Editing a minibinder against a DUF2147 protein

The target is a DUF2147 domain-containing protein from Aureimonas endophytica, possibly just one domain of it. The binding site is a surface of beta strands and adjoining loops.

Target sequence: MAAPPKPADETVDGGAIARPCEVTMTRRLLAVLLAVSALGHPAAAAEPILGDWLIPNGEIATAKACGPSFCIIAASGKYKGRQVARVSGTAPLYLGEVIDPTTGKSYEGSAKVEGASLTLKGCAFKIVCRSHVWKRR

Starting 72-residue binder: MLRRLIREVRRNERMFRRRVRNGREEMSRAEQELTMEIIRLARRMIRELRRQGGRNQEIDDQVQFLFWLLGL

A model of the two together, with the target as the first chain:
Amino acid sequence: MAAPPKPADETVDGGAIARPCEVTMTRRLLAVLLAVSALGHPAAAAEPILGDWLIPNGEIATAKACGPSFCIIAASGKYKGRQVARVSGTAPLYLGEVIDPTTGKSYEGSAKVEGASLTLKGCAFKIVCRSHVWKRR
Amino acid sequence: MLRRLIREVRRNERMFRRRVRNGREEMSRAEQELTMEIIRLARRMIRELRRQGGRNQEIDDQVQFLFWLLGL
């Protein structure tokens, strides 16, 4: 006569111990990933200059944080990878410099972000200024 | 010569900015033509400075910067 099989403790402990630990580790890893995402959320939303911008000539420029400033990098075209601006401050008007990617020289400039538009202004001879409107990609 | 060029550009830019405020903010054909005239004047100034035996790399660099700006 076989004794009644009562694997209640073994079944619960064996399955529960192995699987709950994996589930717990998975939930903790997901929570850490969500916390990291939340940590980035407020800063990214507060700085509307950040992101990709479509230039009227069809090229893309990317604005990203660079220390206390925002650097604008050519993301496509002949000057891909070269910095074209460094500005600082807060929306809507960022003040700083426009950088000629051909020479590396910097000139007085600004970036004004209004909705989905970025107006980049650069000045030669301190007073010969040109503005171009970029659209958020 | 450079100081004179700067004065003339400032005068024209003030008048130009006033017209833009009263109208569209986009660059019109007239704005493009004015910008090209300013660049032509700056190139003339560079040639005169070089003819007089001086080189001014700073002027050359700023003219190049205007060319790059116009291509945006």

The binder initially meets the site mainly through its third helix. Every edit is to the binder, and each design is compared with the template, the best design so far. All structures and outcomes here come from computer predictions of the interface, not from measurement.

Problem: Phe65Pro with Leu72Tyr: good idea or bad idea for binding?

Solution: Bad idea; predicted binding drops, and no reliable pose emerges. In the template, Phe65 on helix 3 rests against target Val98, Asp100, Tyr107 and Gly122 through Ala124, while the terminal Leu72 touches target His132. Proline removes the ring and tends to disrupt helices, a likely cause, although tyrosine may contribute.

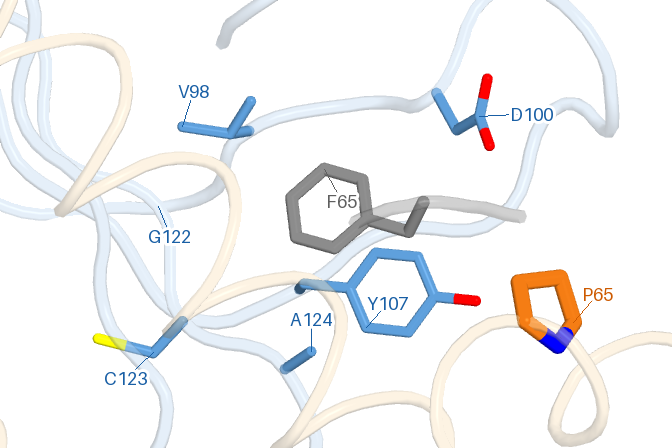
Phe65Pro laid onto the earlier pose near target Val98, Asp100 and Tyr107, with the old side chain gray, the new one orange and target residues blue. Each close-up shows one of several predicted models, with close polar atoms joined by dashes; the text follows the consensus of the predictions, so the two can differ.

Problem: How is binding affected by Phe65Ile?

Solution: Negatively, by prediction, with no dependable placement of the binder. Isoleucine is still hydrophobic, so this lone edit suggests that the patch around target Tyr107 needs the broad, flat ring.

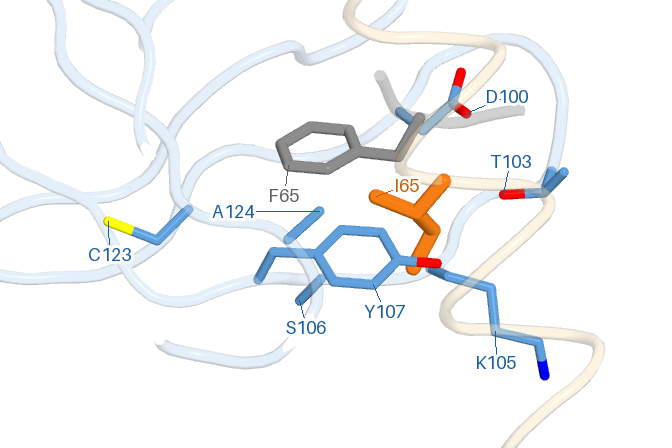
Phe65Ile laid onto the earlier pose, near target Asp100, Tyr107 and Ala124.

Problem: Does Leu69Ala reduce the binder's hold on the target?

Solution: Yes, the predicted hold is reduced, and the pose becomes uncertain. Leu69 on helix 3 lies against target Gly122 and makes a backbone hydrogen bond with target His132. Glycine has no side chain, and alanine is probably too short to fill the space above it.

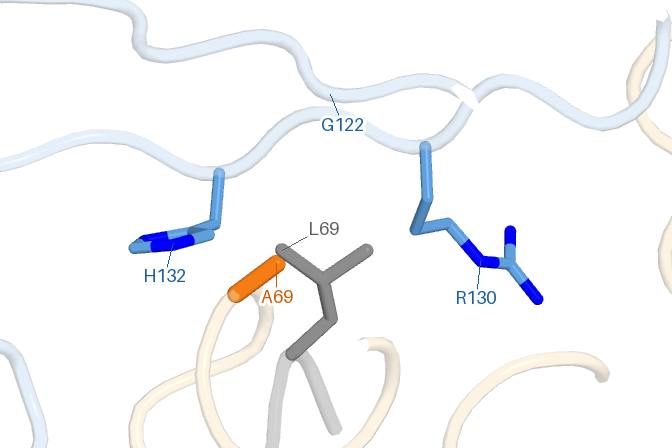
Leu69Ala with target Gly122, Arg130 and His132.

Problem: Evaluate Asp61Ser with Phe65Leu: better binder, worse binder, or equivalent?

Solution: Worse binder, as modelled, without a trustworthy pose. Asp61 on helix 3 sits against target Lys105 and makes a backbone hydrogen bond with target Tyr107. Serine gives up a negative charge beside that lysine, and leucine gives up the ring. Either could be responsible.

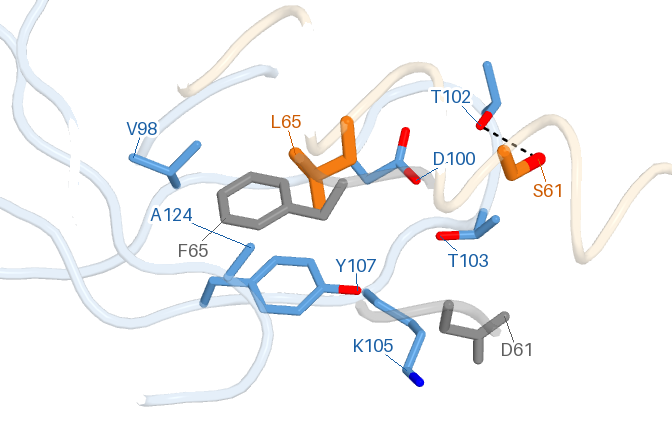
Phe65Leu and Asp61Ser with target Asp100, Lys105 and Tyr107.

Problem: Is Thr35Gly with Trp68Arg a good idea or a bad one?

Solution: A bad one; expected binding falls, and the binder finds no convincing position. Thr35 on helix 2 only grazes target Arg130, whereas Trp68 on helix 3 covers target Val84, Val98, Asp100 and Pro101. Arginine seems ill suited to that mostly nonpolar patch, though glycine could also loosen helix 2.

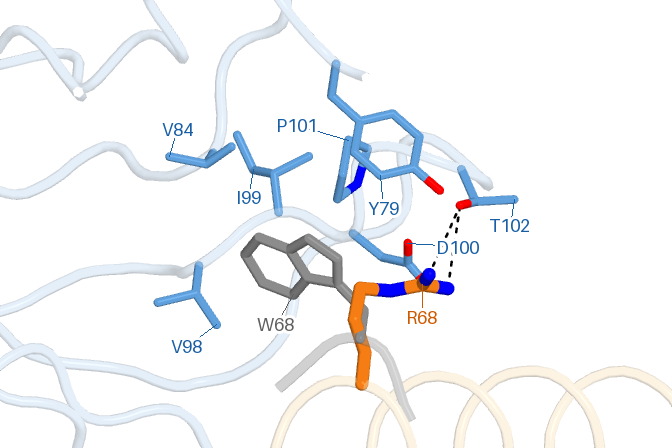
Trp68Arg with target Val84, Val98, Asp100 and Pro101.

Problem: What do Arg17Val and Gln62Lys do to binding?

Solution: They lower it in the prediction, leaving the pose unresolved. Arg17 on helix 1 has no lasting target contact. Gln62 on helix 3 touches target Tyr107 and Phe125 and hydrogen-bonds to the latter's backbone. Lysine may be a poor substitute for that neutral amide, but its effect is not isolated.

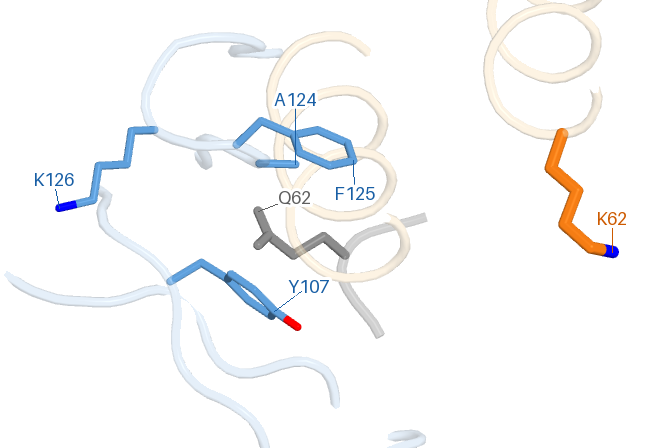
Gln62Lys laid onto the earlier pose, near target Tyr107, Phe125 and Lys126.

Problem: Does Leu72Met weaken the hold on the target?

Solution: No, the computed hold is about the same. The flexible methionine keeps leucine's contact with target His132 and also reaches target Leu120 and Trp134. The extra reach brings no clear gain, so the starting design remains the template.

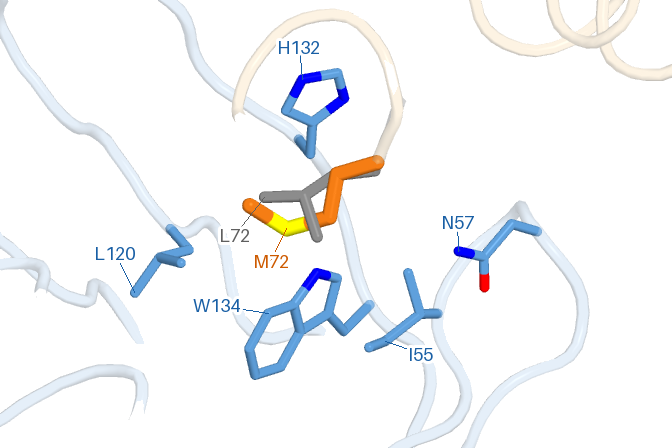
Leu72Met with target Leu120, His132 and Trp134.

Problem: Is the binder better, worse or equivalent with Glu13Asp and Gln62Asn?

Solution: Far better, by prediction. Both edits shorten a side chain while keeping its chemistry, and the binder shifts position. Asn62 retains the backbone hydrogen bond and packing with target Phe125 but leaves target Tyr107. On helix 1, where Glu13 had no steady contact, Asp13 meets target Arg130 and hydrogen-bonds to target Ser131. Binder Asn12 gains a hydrogen bond to that arginine, and binder Phe16 settles against it and target His132.

The shorter side chains may let helix 1 join the interface, though neither earns the credit alone. This design becomes the template.

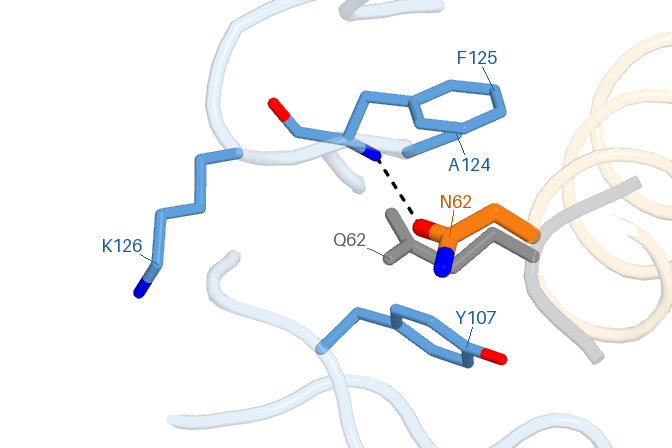
Gln62Asn with target Tyr107, Ala124 and Phe125.

Problem: Leu70Phe: good idea or bad idea?

Solution: Bad idea here; predicted binding drops sharply, and no credible pose remains. Leu70 on helix 3 leans on target Arg130. A ring can lie against arginine, but this template may not accommodate the bulk.

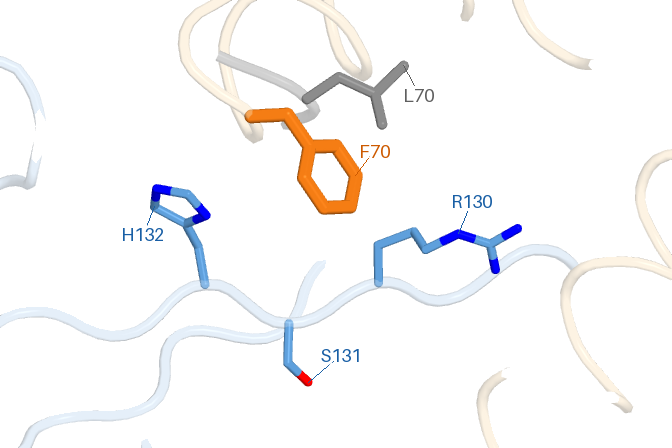
Leu70Phe with target Arg130, Ser131 and His132.

Problem: How is binding affected by Asp60Leu with Gly71Asn?

Solution: Positively, in the model. Both positions are on helix 3, and neither had a steady target contact. Leu60 still has none, but Asn71 makes a backbone hydrogen bond with target Asn57. Elsewhere, binder Glu25 forms a salt bridge with target Lys135, and binder Arg10 and Leu66 meet target Ile127 and Ala124, respectively. Binder Ile6 leaves that isoleucine, and binder Asp13 loses its contacts with target Arg130 and the Ser131 backbone.

The new anchoring at the helix end may help, but the edits are not tested separately. Both pass into the template.

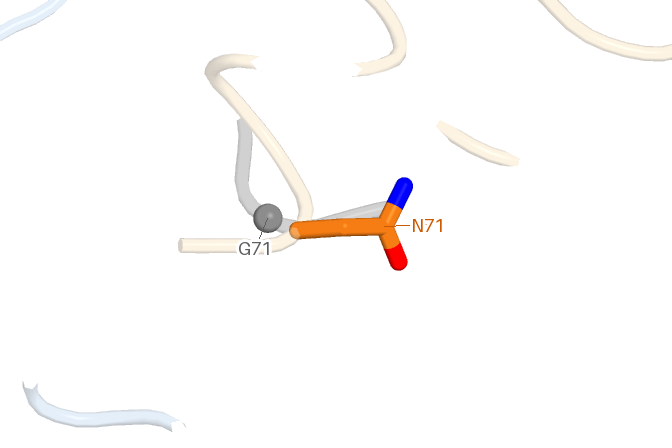
Gly71Asn, with no target residue close enough to be drawn.

Problem: Does Asn12Met loosen the binder's grip?

Solution: No, the expected grip is essentially unchanged. On helix 1, a hydrogen bond to target Arg130 gives way to packing against it. Arginine has both a polar tip and a hydrocarbon stem, which may explain the even trade. The template keeps Asn12.

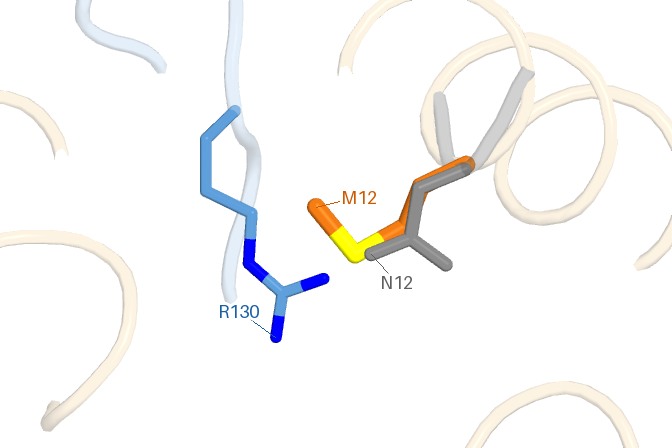
Asn12Met with target Arg130.

Problem: Evaluate Leu2Thr with Val63Ile: better, worse or equivalent?

Solution: A far worse binder, as predicted. Leu2 on helix 1 and Val63 on helix 3 both press on target Phe125. The smaller, polar Thr2 loses touch, and Ile63 only brushes the ring. Binder Ile6 and Val9 leave target Val128, and binder Arg10 leaves target Ile127. New contacts from binder Thr35 and Leu41 apparently cannot replace this hydrophobic fit.

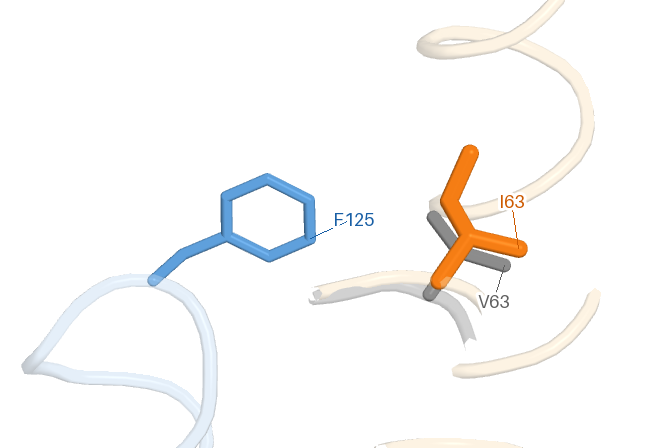
Val63Ile with target Phe125.

Problem: Would Glu25Tyr be a good or bad idea for binding?

Solution: Neither, really. Predicted binding holds steady. This loop residue trades its salt bridge with target Lys135 for packing on target Val133, while binder Thr35 gains a hydrogen bond to target Arg130. The changes seem to balance, and the template keeps Glu25.

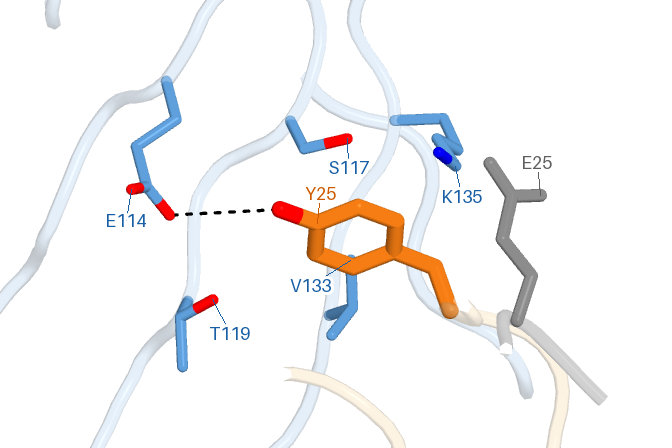
Glu25Tyr with target Val133 and Lys135.

Problem: How does binding respond to Leu70Arg?

Solution: Very negatively, by prediction. Where leucine rests on target Arg130, the new arginine only skims it and target His132. The binder moves, pulling its Leu2 off target Phe125 and its Ile6 and Val9 off target Val128. Repulsion between the positive charges is a plausible cause.

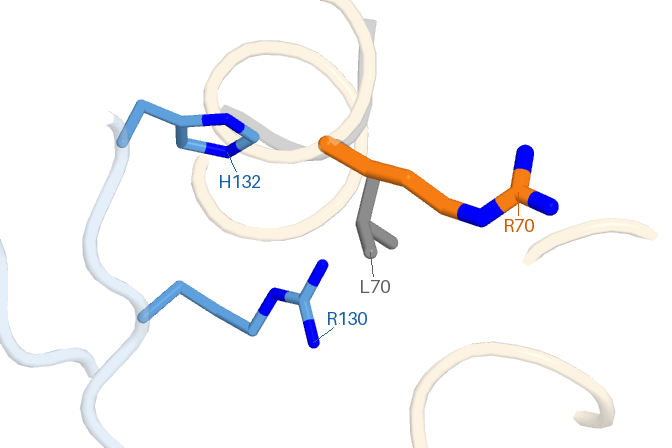
Leu70Arg with target Arg130 and His132.

Problem: Do Phe16Val and Val63Phe reduce the hold on the target?

Solution: Yes, the modelled hold is greatly reduced. Phe16 on helix 1 spans target Thr119, Ser131 and Val133, but valine reaches only the serine. Phe63 still touches target Phe125, yet binder Leu2 loses that contact, perhaps through crowding. Binder Arg10 and Leu66 also lose packing. Binder Asp13 regains contacts with target Arg130 and Ser131, evidently too little to compensate.

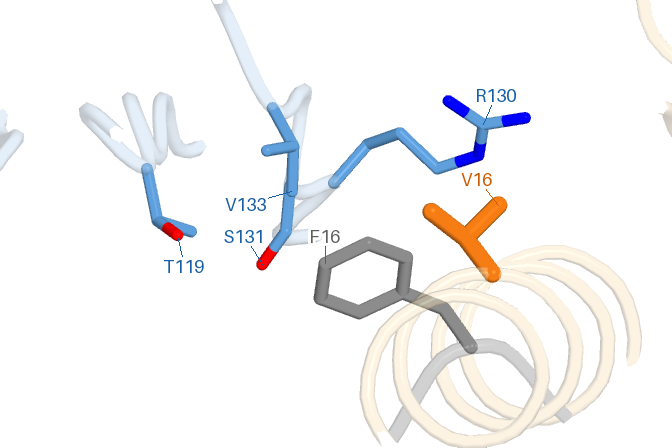
Phe16Val with target Thr119, Ser131 and Val133.

Problem: Do Thr35Val and Asn62Gln make a better, worse or equivalent binder?

Solution: A much worse one, in the prediction. Val35 loses threonine's faint contact with target Arg130. Gln62 keeps the backbone hydrogen bond to target Phe125 but trades target Ala124 for Tyr107. Binder Asn12 loses its hydrogen bond to target Arg130, and binder Phe16 lifts off target Ser131 and Val133. This fits the idea that the shorter amide helps seat helix 1, though Val35 may share the blame.

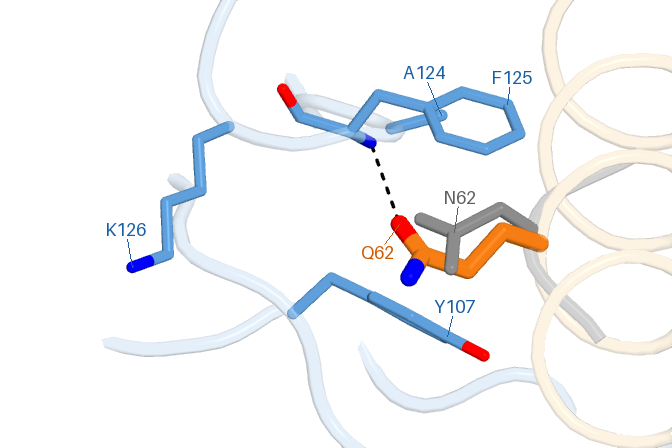
Asn62Gln with target Tyr107, Ala124 and Phe125.

Problem: Ile6Leu with Phe16Trp: good idea or bad idea?

Solution: Bad idea; computed binding drops. On helix 1, Leu6 keeps target Val128 and adds Phe125, while Trp16 keeps target Thr119 and Ser131 but misses Val133. Binder Arg10 leaves target Ile127, and binder Leu66 leaves target Val128. Either new shape may unsettle the packing.

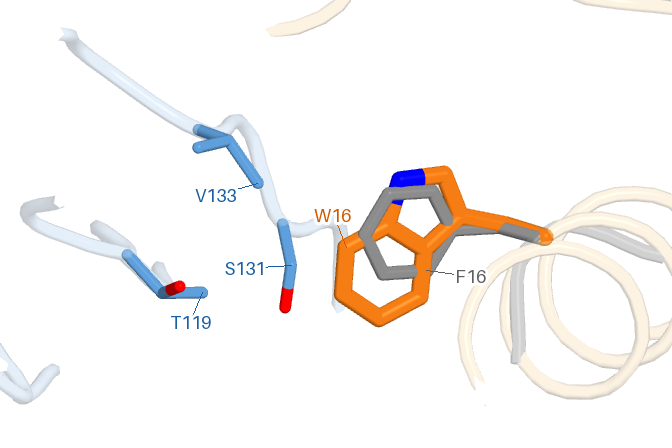
Phe16Trp, with the old binder laid onto the new pose, near target Thr119, Ser131 and Val133.

Problem: How is binding affected by Leu70Phe in the current template?

Solution: Positively, according to the model, and the edit is carried forward. Phenylalanine rests on target Arg130 as leucine did, perhaps offering a broader face, while binder Arg10 loses target Ile127. The same edit fared far worse before Leu60 and Asn71 were present, so its value appears to depend on context. The contacts do not explain the reversal.

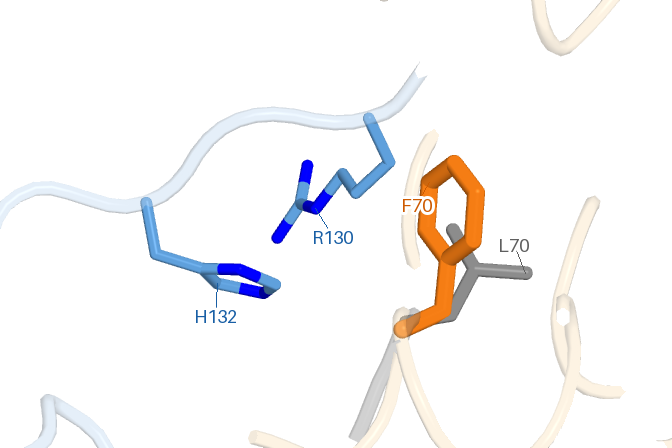
Leu70Phe with target Arg130 and His132.

Problem: Does Ala30Ser weaken the binder's hold?

Solution: No, the predicted hold is about the same. Neither residue at this helix 2 position has a steady target contact, so the added hydroxyl probably has little to act on. The template keeps Ala30.

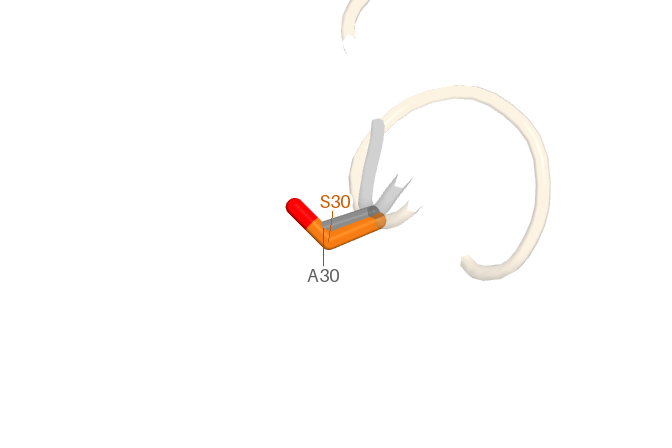
Ala30Ser, with no target residue near enough to be drawn.

The best design overall carries Glu13Asp, Asp60Leu, Gln62Asn, Leu70Phe and Gly71Asn. It is predicted to bind far better than the start, with a confidently modelled interface.

Final sequence: MLRRLIREVRRNDRMFRRRVRNGREEMSRAEQELTMEIIRLARRMIRELRRQGGRNQEILDNVQFLFWLFNL

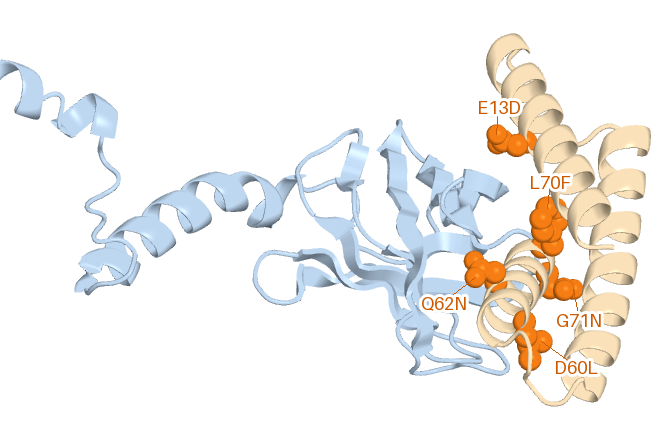
The final complex, target pale blue and binder pale orange, with side chains that differ from the start shown as orange spheres.

The predictions favor a hydrophobic face on binder helix 3: Phe65 against target Val98 and Tyr107, Trp68 over target Val84 and Pro101, and Leu69 over target Gly122. Beside target Arg130, position 70 suits leucine or, in the final context, phenylalanine. Around this face, the favored design places acidic Asp61 by target Lys105, the short amide Asn62 at the target Phe125 backbone, and Asn71 by target Asn57.

They also favor keeping helix 1 seated, with nonpolar Leu2, Ile6 and Val9 on target Phe125 and Val128, supported by binder Val63, and with Phe16 across target Thr119, Ser131 and Val133. Binder positions 12, 25, 30 and 72 tolerate at least one alternative.

The clearest things to avoid are losing the ring at binder position 65, trimming Leu69 and putting a positive charge at 70. Enlarging Val63, resizing Phe16 and placing arginine at 68 or lysine at 62 also look unfavorable, though that evidence comes only from paired edits.